Designing a minibinder against the C-terminal domain of an MT1864/Rv1816-like regulator

The site on this target mixes oily surface with positive charge. Leucines, a methionine and a tyrosine offer places to pack, while arginines and exposed backbone lie around them, so a binder has to cover the nonpolar parts without stranding the polar ones. The target is the C-terminal domain-containing protein of the MT1864/Rv1816-like HTH-type transcriptional regulators, from Actinomycetes, and the binder is a 74-residue helical minibinder. None of these binders has been made or assayed, and all structures and binding effects are computed.

Target sequence: MLAALAIRGWVHMTLDLELVQSCKGIGSRERLYRAVLAFLTVARERPYLYALMFITPSRDPRAIITAASRAQDVFLAIVADVVGQGDARSRGALLMSSAHGIAGMERSGQLSEKKWGTTGDQLLQQLIALLGR

Starting binder: SASAEEERKFAIYEAAFEKAMELMDKQRREGYVDIDEIIKEARKYIKKKFPDVSDEFIKTLFKDVKEVLEKLAA

Folding the sequences together gives this model.
């Protein structure tokens, strides 16, 4: 049953990413920002569901892996629209690891605007700007 | 219906897991983690919130929750 909750979380993520992907009028960098923000929003609003989604269960891991892979495929297509197909996997990994780091620092109180002069949202925007075209 | 019963089971599992995680976060802020205490308190919470749930369902539920907490605490 907890594995099924994680799968439902990934299915919902896939639907959100597909809606972002379909927004043709906002530009590819804005779609990428909203795609990464979709993950960060789950981490902020549903931190326990977010943690559960990234746990590989001992029993029947294939269903979670399949559900997560579908979300990853949509995400990587959105990344590819910005950086090209050849760089999409490595840049997607950079973005996802950065999103995890932002969420973790926010939860621990280590990402304060007073200390760093930035917010998690601004940091994400800066990272996407650095990815090039 | 069978669909409605399945959705109720999901709601109980979600409530149990979220309560357990809240308790673990509280313990971490106090400088410790005691998973057996977390399970004991979360079980009381679920029995109060859902008093008609069978003991067998509660046992299976908290076996699953405990396994996840052990992975997160490791």
């Amino acid at each position: 049953m907890l594995a099924a909750l994680a799968i439902r979380g990934w299915v919902h993520m896939t639907l959100d990413l597909e809606l972002v992907q379909s927004c043709k009028g906002i530009g590819s960098r804005e779609r990428l920002y909203r795609a990464v923000l979709a993950f960060l929003t789950v981490a902020r609003e549903r931190p326990y569901l977010y943690a559960l989604m990234f746990i590989t269960p001992s029993r029947d891991p294939r269903a979670i892996i399949t559900a997560a892979s579908r979300a990853q495929d949509v995400f990587l297509a959105i990344v590819a629209d910005v950086v090209g197909q050849g760089d999409a996997r490595s840049r997607g990994a950079l973005l996802m690891s950065s999103a995890h780091g932002i969420a973790g620092m926010e939860r621990s109180g280590q990402l304060s605007e007073k200390k760093w002069g930035t917010t998690g949202d601004q940091l994400l925007q800066q990272l996407i700007a650095l990815l090039g075209r | 219906s069978a669909s409605a019963e399945e959705e109720r089971k999901f709601a109980i599992y979600e409530a149990a897991f979220e309560k357990a995680m809240e308790l673990m976060d509280k313990q971490r802020r106090e400088g410790y983690v005691d998973i057996d205490e977390i399970i004991k308190e979360a079980r009381k919470y679920i029995k109060k919130k859902f008093p008609d749930v069978s003991d067998e369902f509660i046992k299976t539920l908290f076996k699953d929750v405990k396994e996840v907490l052990e992975k997160l605490a490791a």

The binder meets the target with its first and third helices. On the first, Phe10, Tyr13 and Phe17 cover a nonpolar patch that includes the target's Met1, Leu2, Leu5 and Leu52. Binder Glu7 pairs with target Arg8, Glu14 and Glu18 pair with target Arg46, and Met21, Glu22 and Asp25 gather around target Tyr48. The third helix lies against the target's Leu2 and its loop from Ile55 to Arg59. Each mutant is built on the best design so far and compared with it, and edits always refer to the binder.

The first mutant, E30T, leaves predicted binding unchanged. Neither glutamate nor threonine makes steady contact with the target from this position. A salt bridge appears between binder Asp25 and target Arg107, but brings no evident advantage, and the edit is not kept.

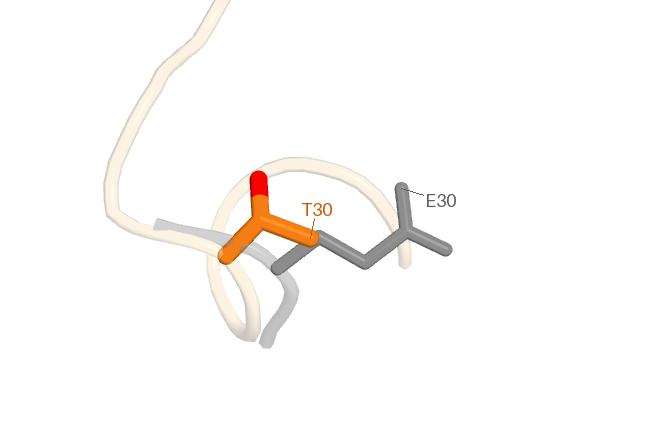
E30T, with the old binder laid onto the new pose, the old side chain in gray and the new in orange; target residues, blue in these close-ups, are too distant to appear here. Only one of the repeated predictions is pictured each time, with dashes for its possible hydrogen bonds; a bond that most other predictions lack is treated as absent in the text.

E6N also ranks level with the starting design. Binder residue 6 only grazes target Met1 in either form, so removing its charge probably disturbs little. Glu6 stays.

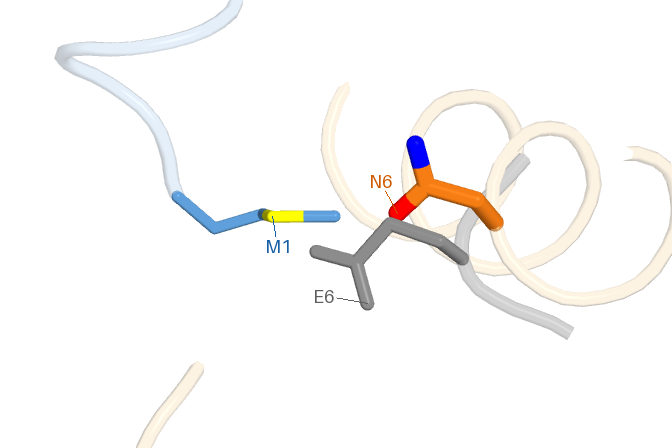
E6N beside target Met1.

E14R is predicted to diminish binding and is dropped. Binder Glu14 rests on target Leu5 and forms a salt bridge with target Arg46, whereas the mutant cannot be placed reliably. Putting a positive charge where an acid meets an arginine is the likely cause.

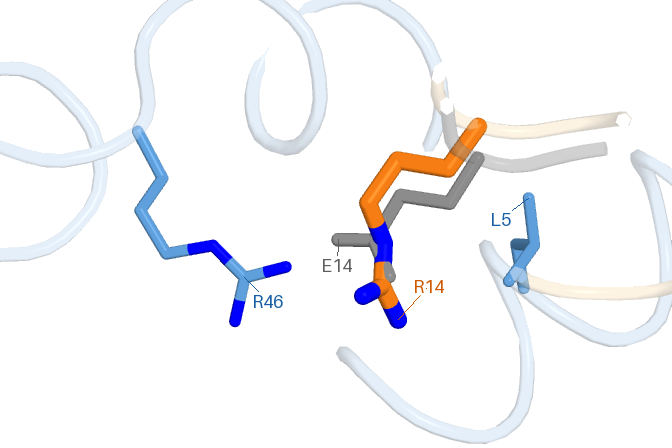
E14R with target Leu5 and Arg46.

Together, E18R and E22D make no appreciable difference to predicted binding, and neither is retained. Binder residue 18 gives up its salt bridge with target Arg46 and now only brushes target Tyr48, while the shortened residue 22 no longer reaches that ring. Binder Asp25 shifts from Tyr48 toward target Arg107, and binder Glu14 settles against Tyr48. Either the lost contacts contribute little or the rearrangement makes up for them.

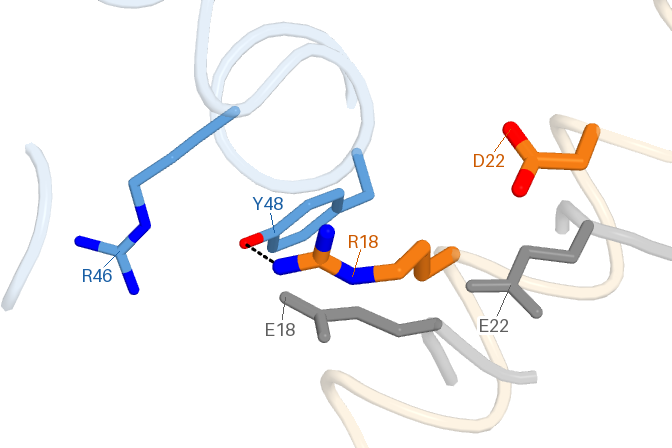
E18R and E22D with target Arg46 and Tyr48.

The pair E7Y and E22I ranks worse, so the starting design stands. Binder Tyr7 hardly reaches target Arg8, with which the glutamate formed a salt bridge, and Ile22 lies on target Tyr48 as its predecessor did. The bridge from binder Glu18 to target Arg46 also goes. Weaker charge pairing may contribute, but the loss cannot be assigned to either edit.

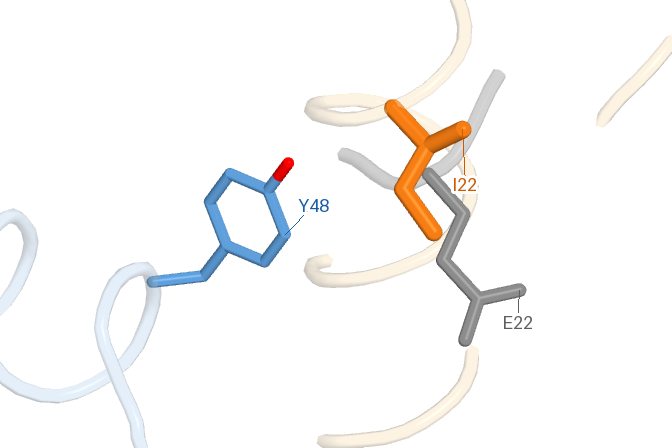
E22I against target Tyr48.

D64E is predicted to boost binding and gives the new best design so far. Binder Asp64 lies against target Leu2 and pairs with target Arg59. Glu64 keeps the Leu2 contact but trades the salt bridge for hydrogen bonds to the backbone of target Met1 and Leu2. The first turn of a helix has unpaired amide groups that suit a carboxylate, and the extra methylene seems to bring the acid within reach of them. The gain comes even though some contacts on the binder's first helix lapse, including that of Glu18 with target Arg46.

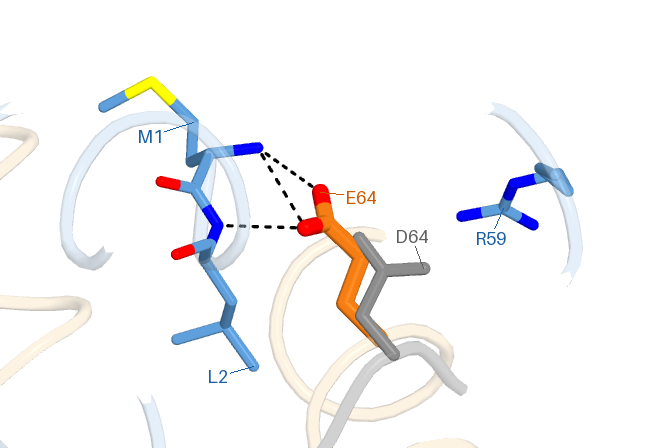
D64E with target Met1, Leu2 and Arg59.

With D25N, predicted binding is reduced, and the aspartate stays. Binder Asp25 hydrogen-bonds to target Tyr48, which asparagine only skims. The two side chains are almost the same size, which suggests that the charge matters, as a stronger hydrogen-bond acceptor or as a complement to nearby target Arg107.

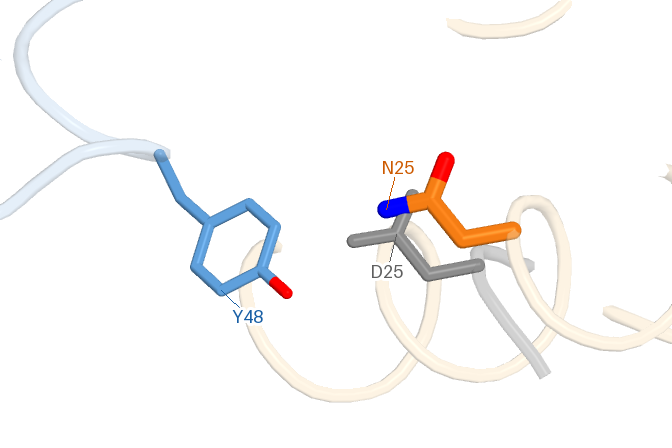
D25N beside target Tyr48.

Combining E7D with V65L gives a predicted loss, and both are discarded. Binder Asp7 preserves the salt bridge with target Arg8, and Leu65 makes fuller contact with target Leu2 than valine did. However, binder Phe10, Tyr13 and Val68 lose their contacts with target Met1, Leu2 and Leu52, respectively. One or both edits may reseat the helices at the expense of existing packing.

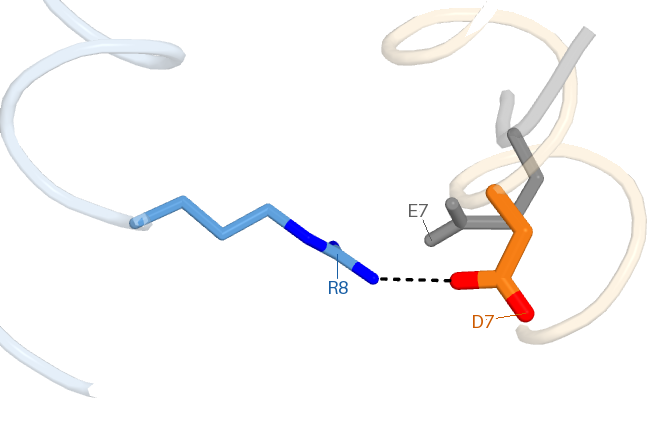
E7D with target Arg8.

The mutant carrying K9E and V65Q is strongly disfavored by the calculation and is set aside. Binder Lys9 and Val65 make only glancing contact with target Met1 and Leu2, respectively, and the mutant has no dependable pose to inspect. A polar glutamine beside the leucine might be costly, as might the charge reversal, but such light contacts do not explain so large an effect.

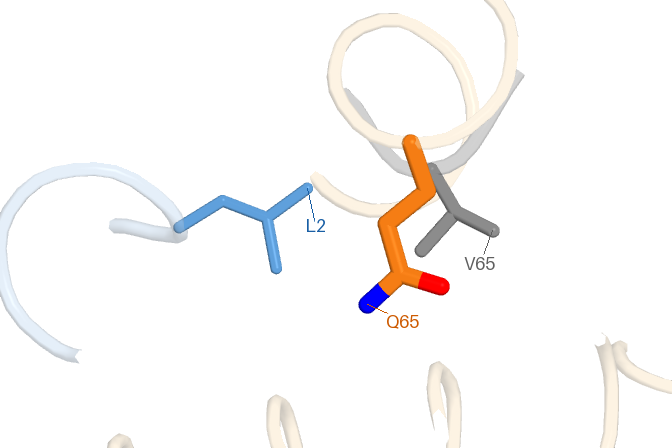
V65Q near target Leu2.

E64R ranks far worse, and Glu64 remains. The glutamate accepts hydrogen bonds from the backbone of target Met1 and Leu2, while the arginine mutant yields no trustworthy pose. Arginine cannot accept those bonds and would bring positive charge near target Arg59, which plausibly accounts for the predicted loss.

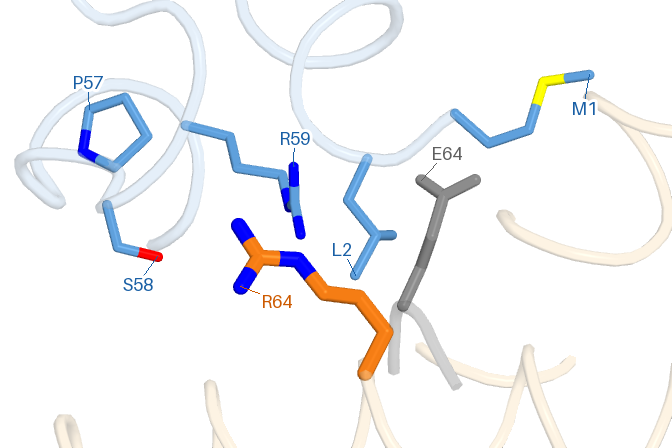
E64R with target Met1, Leu2, Pro57, Ser58 and Arg59.

M21Y with V68A brings a large predicted gain, and both edits enter the best design so far. Where binder Met21 packs only against target Tyr48, the tyrosine spreads across target Pro47, Tyr48 and Ala51. Binder Ala68 gives up the valine's packing against target Leu2 and Leu52, leaving only light contact with Leu2 and Ile55. Binder Glu14 regains target Leu5 and now both packs against and hydrogen-bonds to Tyr48, while binder Glu22 and Asp25 let go of that ring and binder Glu67 loses target Arg59. The broad aromatic side chain may cover more surface while the small alanine lets the helices settle, but neither edit is tried alone.

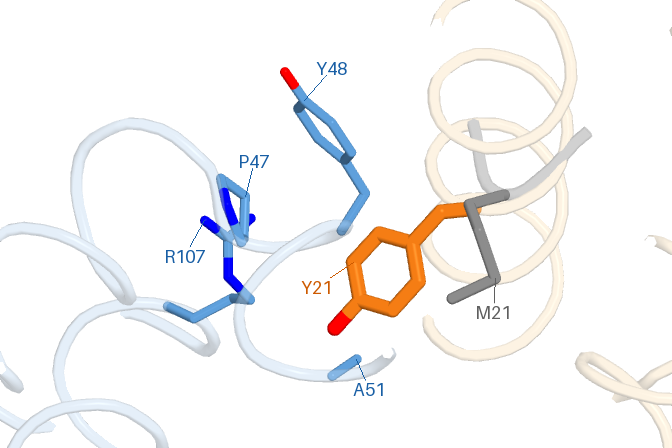
M21Y with target Pro47, Tyr48, Ala51 and Arg107.

E14W is predicted to diminish binding sharply and is not adopted. Tryptophan keeps the packing against target Leu5 and Tyr48 and adds target Leu49, but forfeits the salt bridge with target Arg46 and the hydrogen bond to Tyr48. Binder Tyr21 also slips off target Pro47. The added nonpolar contact seems a poor return for the polar ones, and the bulk may displace its neighbors.

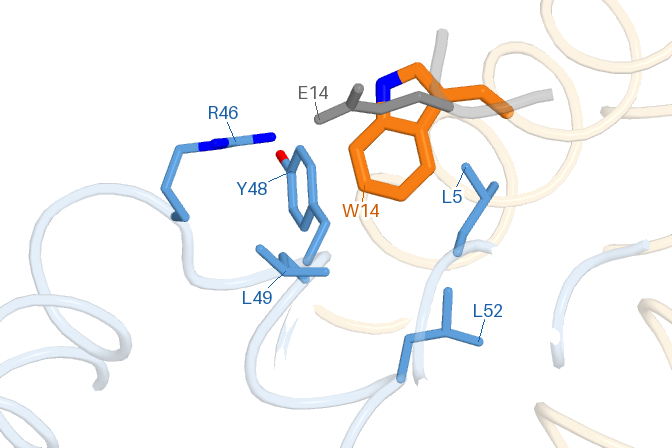
E14W among target Leu5, Arg46, Tyr48, Leu49 and Leu52.

When E7Y is paired with Y13A, predicted binding is essentially unchanged, and neither edit is carried forward. The salt bridge with target Arg8 disappears, and binder Ala13 only skims target Met1 and Leu2, which the tyrosine covered. Binder Phe10 loses target Met1 and Leu5, but binder Phe57 and Leu61 move onto Met1, perhaps compensating. In this setting, neither Glu7 nor Tyr13 appears indispensable.

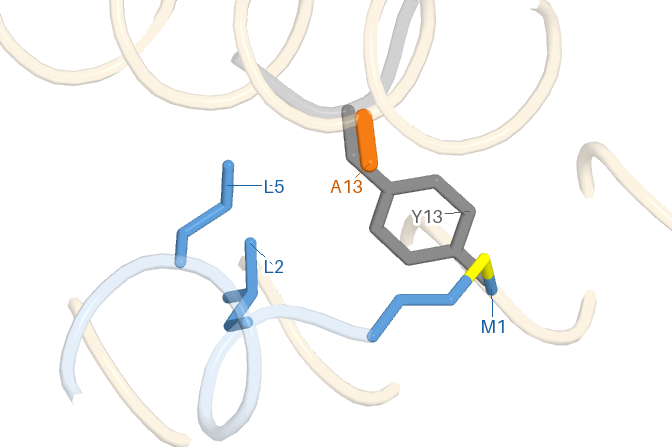
Y13A with target Met1, Leu2 and Leu5.

The calculation disfavors E14L, so Glu14 stays. Leucine retains the packing against target Leu5 and Tyr48 but can neither pair with target Arg46 nor hydrogen-bond to Tyr48. Since arginine, tryptophan and leucine all rank worse here, the carboxylate is probably what this position needs.

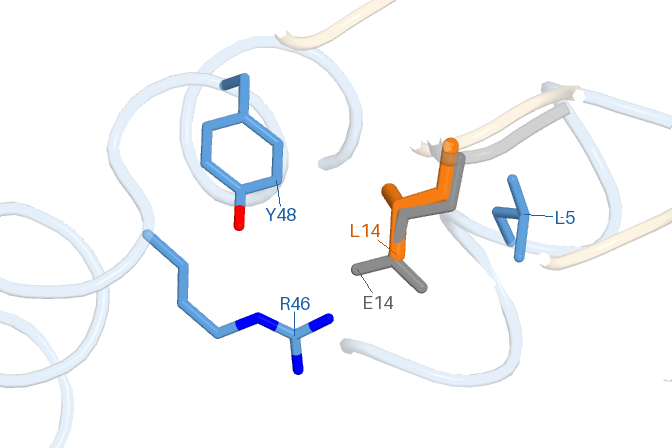
E14L with target Leu5, Arg46 and Tyr48.

D25K produces a predicted loss and is left behind. In the best design so far, binder Asp25 forms a salt bridge with target Arg107, and lysine, carrying the same charge as the arginine, makes only marginal contact. As with asparagine, losing the negative charge appears to be the problem.

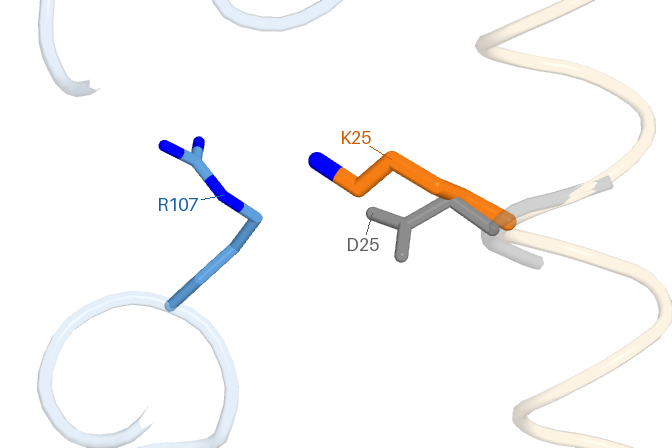
D25K beside target Arg107.

With F10L, predicted binding is improved, and this mutant becomes the best design so far. Binder Phe10 lies against target Met1, Ala4, Leu5 and Arg8, and leucine keeps all of these but Ala4. A smaller, more flexible side chain may fit this helical surface more easily, although the contacts themselves do not show why it ranks better.

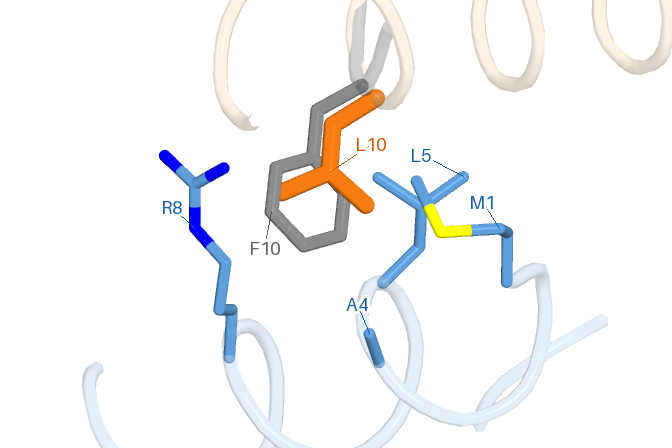
F10L with target Met1, Ala4, Leu5 and Arg8.

L72F ranks worse and is not kept. Both side chains lie against target Ala51 and Ile55, so the ring finds no new partner. Neighboring binder Lys71 gains contact with Ile55 but loses its hydrogen bond to target Ser58, which suggests that the extra bulk disturbs the fit along the loop.

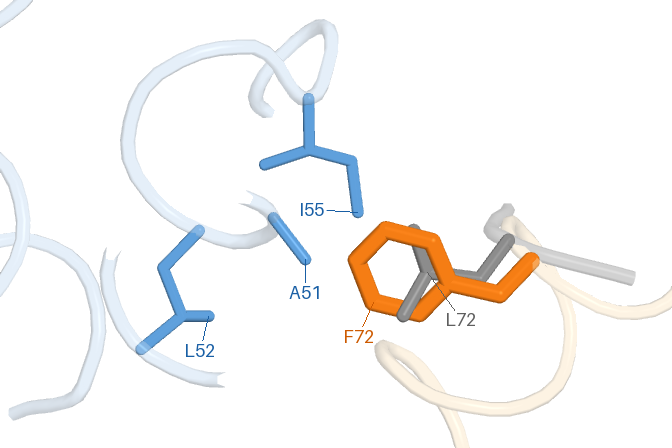
L72F with target Ala51, Leu52 and Ile55.

E30Q has no clear effect on predicted binding, and Glu30 is retained. Like glutamate and threonine, glutamine stays out of steady contact with the target here.

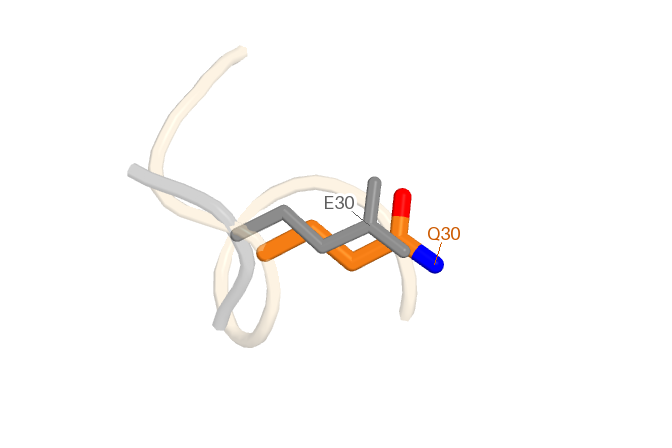
E30Q, with no target residue near enough to be drawn.

For E67D, the predicted result is neither gain nor loss, and the edit is not taken up. Binder Glu67, which by this point pairs with target Arg59 again, gives way to an aspartate that hydrogen-bonds to target Ser58. Binder Leu10 also loses touch with target Arg8. One polar contact with the loop seems to serve about as well as the other.

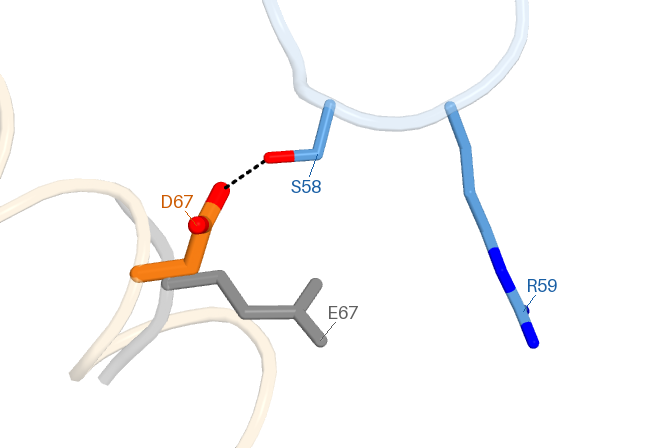
E67D with target Ser58 and Arg59.

The best design overall carries F10L, M21Y, D64E and V68A. It ranks far better than the starting binder, and its interface is predicted with confidence.

Final binder: SASAEEERKLAIYEAAFEKAYELMDKQRREGYVDIDEIIKEARKYIKKKFPDVSDEFIKTLFKEVKEALEKLAA

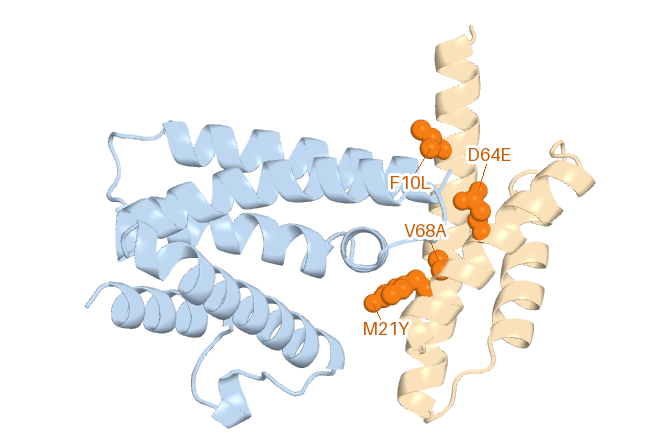
The final complex, with the target in pale blue, the binder in pale orange and the side chains that differ from the start as orange spheres.

For this target, the predictions favor well-placed acids around a closely fitted nonpolar center. The clearest preferences are for binder Glu14, serving target Arg46 and Tyr48; Glu64, reaching the backbone of target Met1 and Leu2; and Asp25, facing target Arg107. Positive charge is disfavored at each, as are the neutral replacements tried at 14 and 25. The salt bridges made at binder positions 7, 18 and 67 appear more negotiable, and positions 6 and 30 are indifferent to the edits tried.

In the nonpolar center, the predictions favor leucine over phenylalanine at binder position 10, against target Met1 and Leu5, and at 72, against target Ala51 and Ile55. They also favor Tyr21 across target Pro47, Tyr48 and Ala51, in combination with a small Ala68. Binder Phe17 covers target Leu2, Tyr48 and Leu52, and binder Lys71 hydrogen-bonds to the target's loop, though neither is varied. Position 65 calls for caution, since both mutants that alter it rank worse, albeit each with a second edit. Above all, the predictions argue against trading a well-paired carboxylate at 14 for more hydrophobic surface, or adding bulk where a leucine already fits.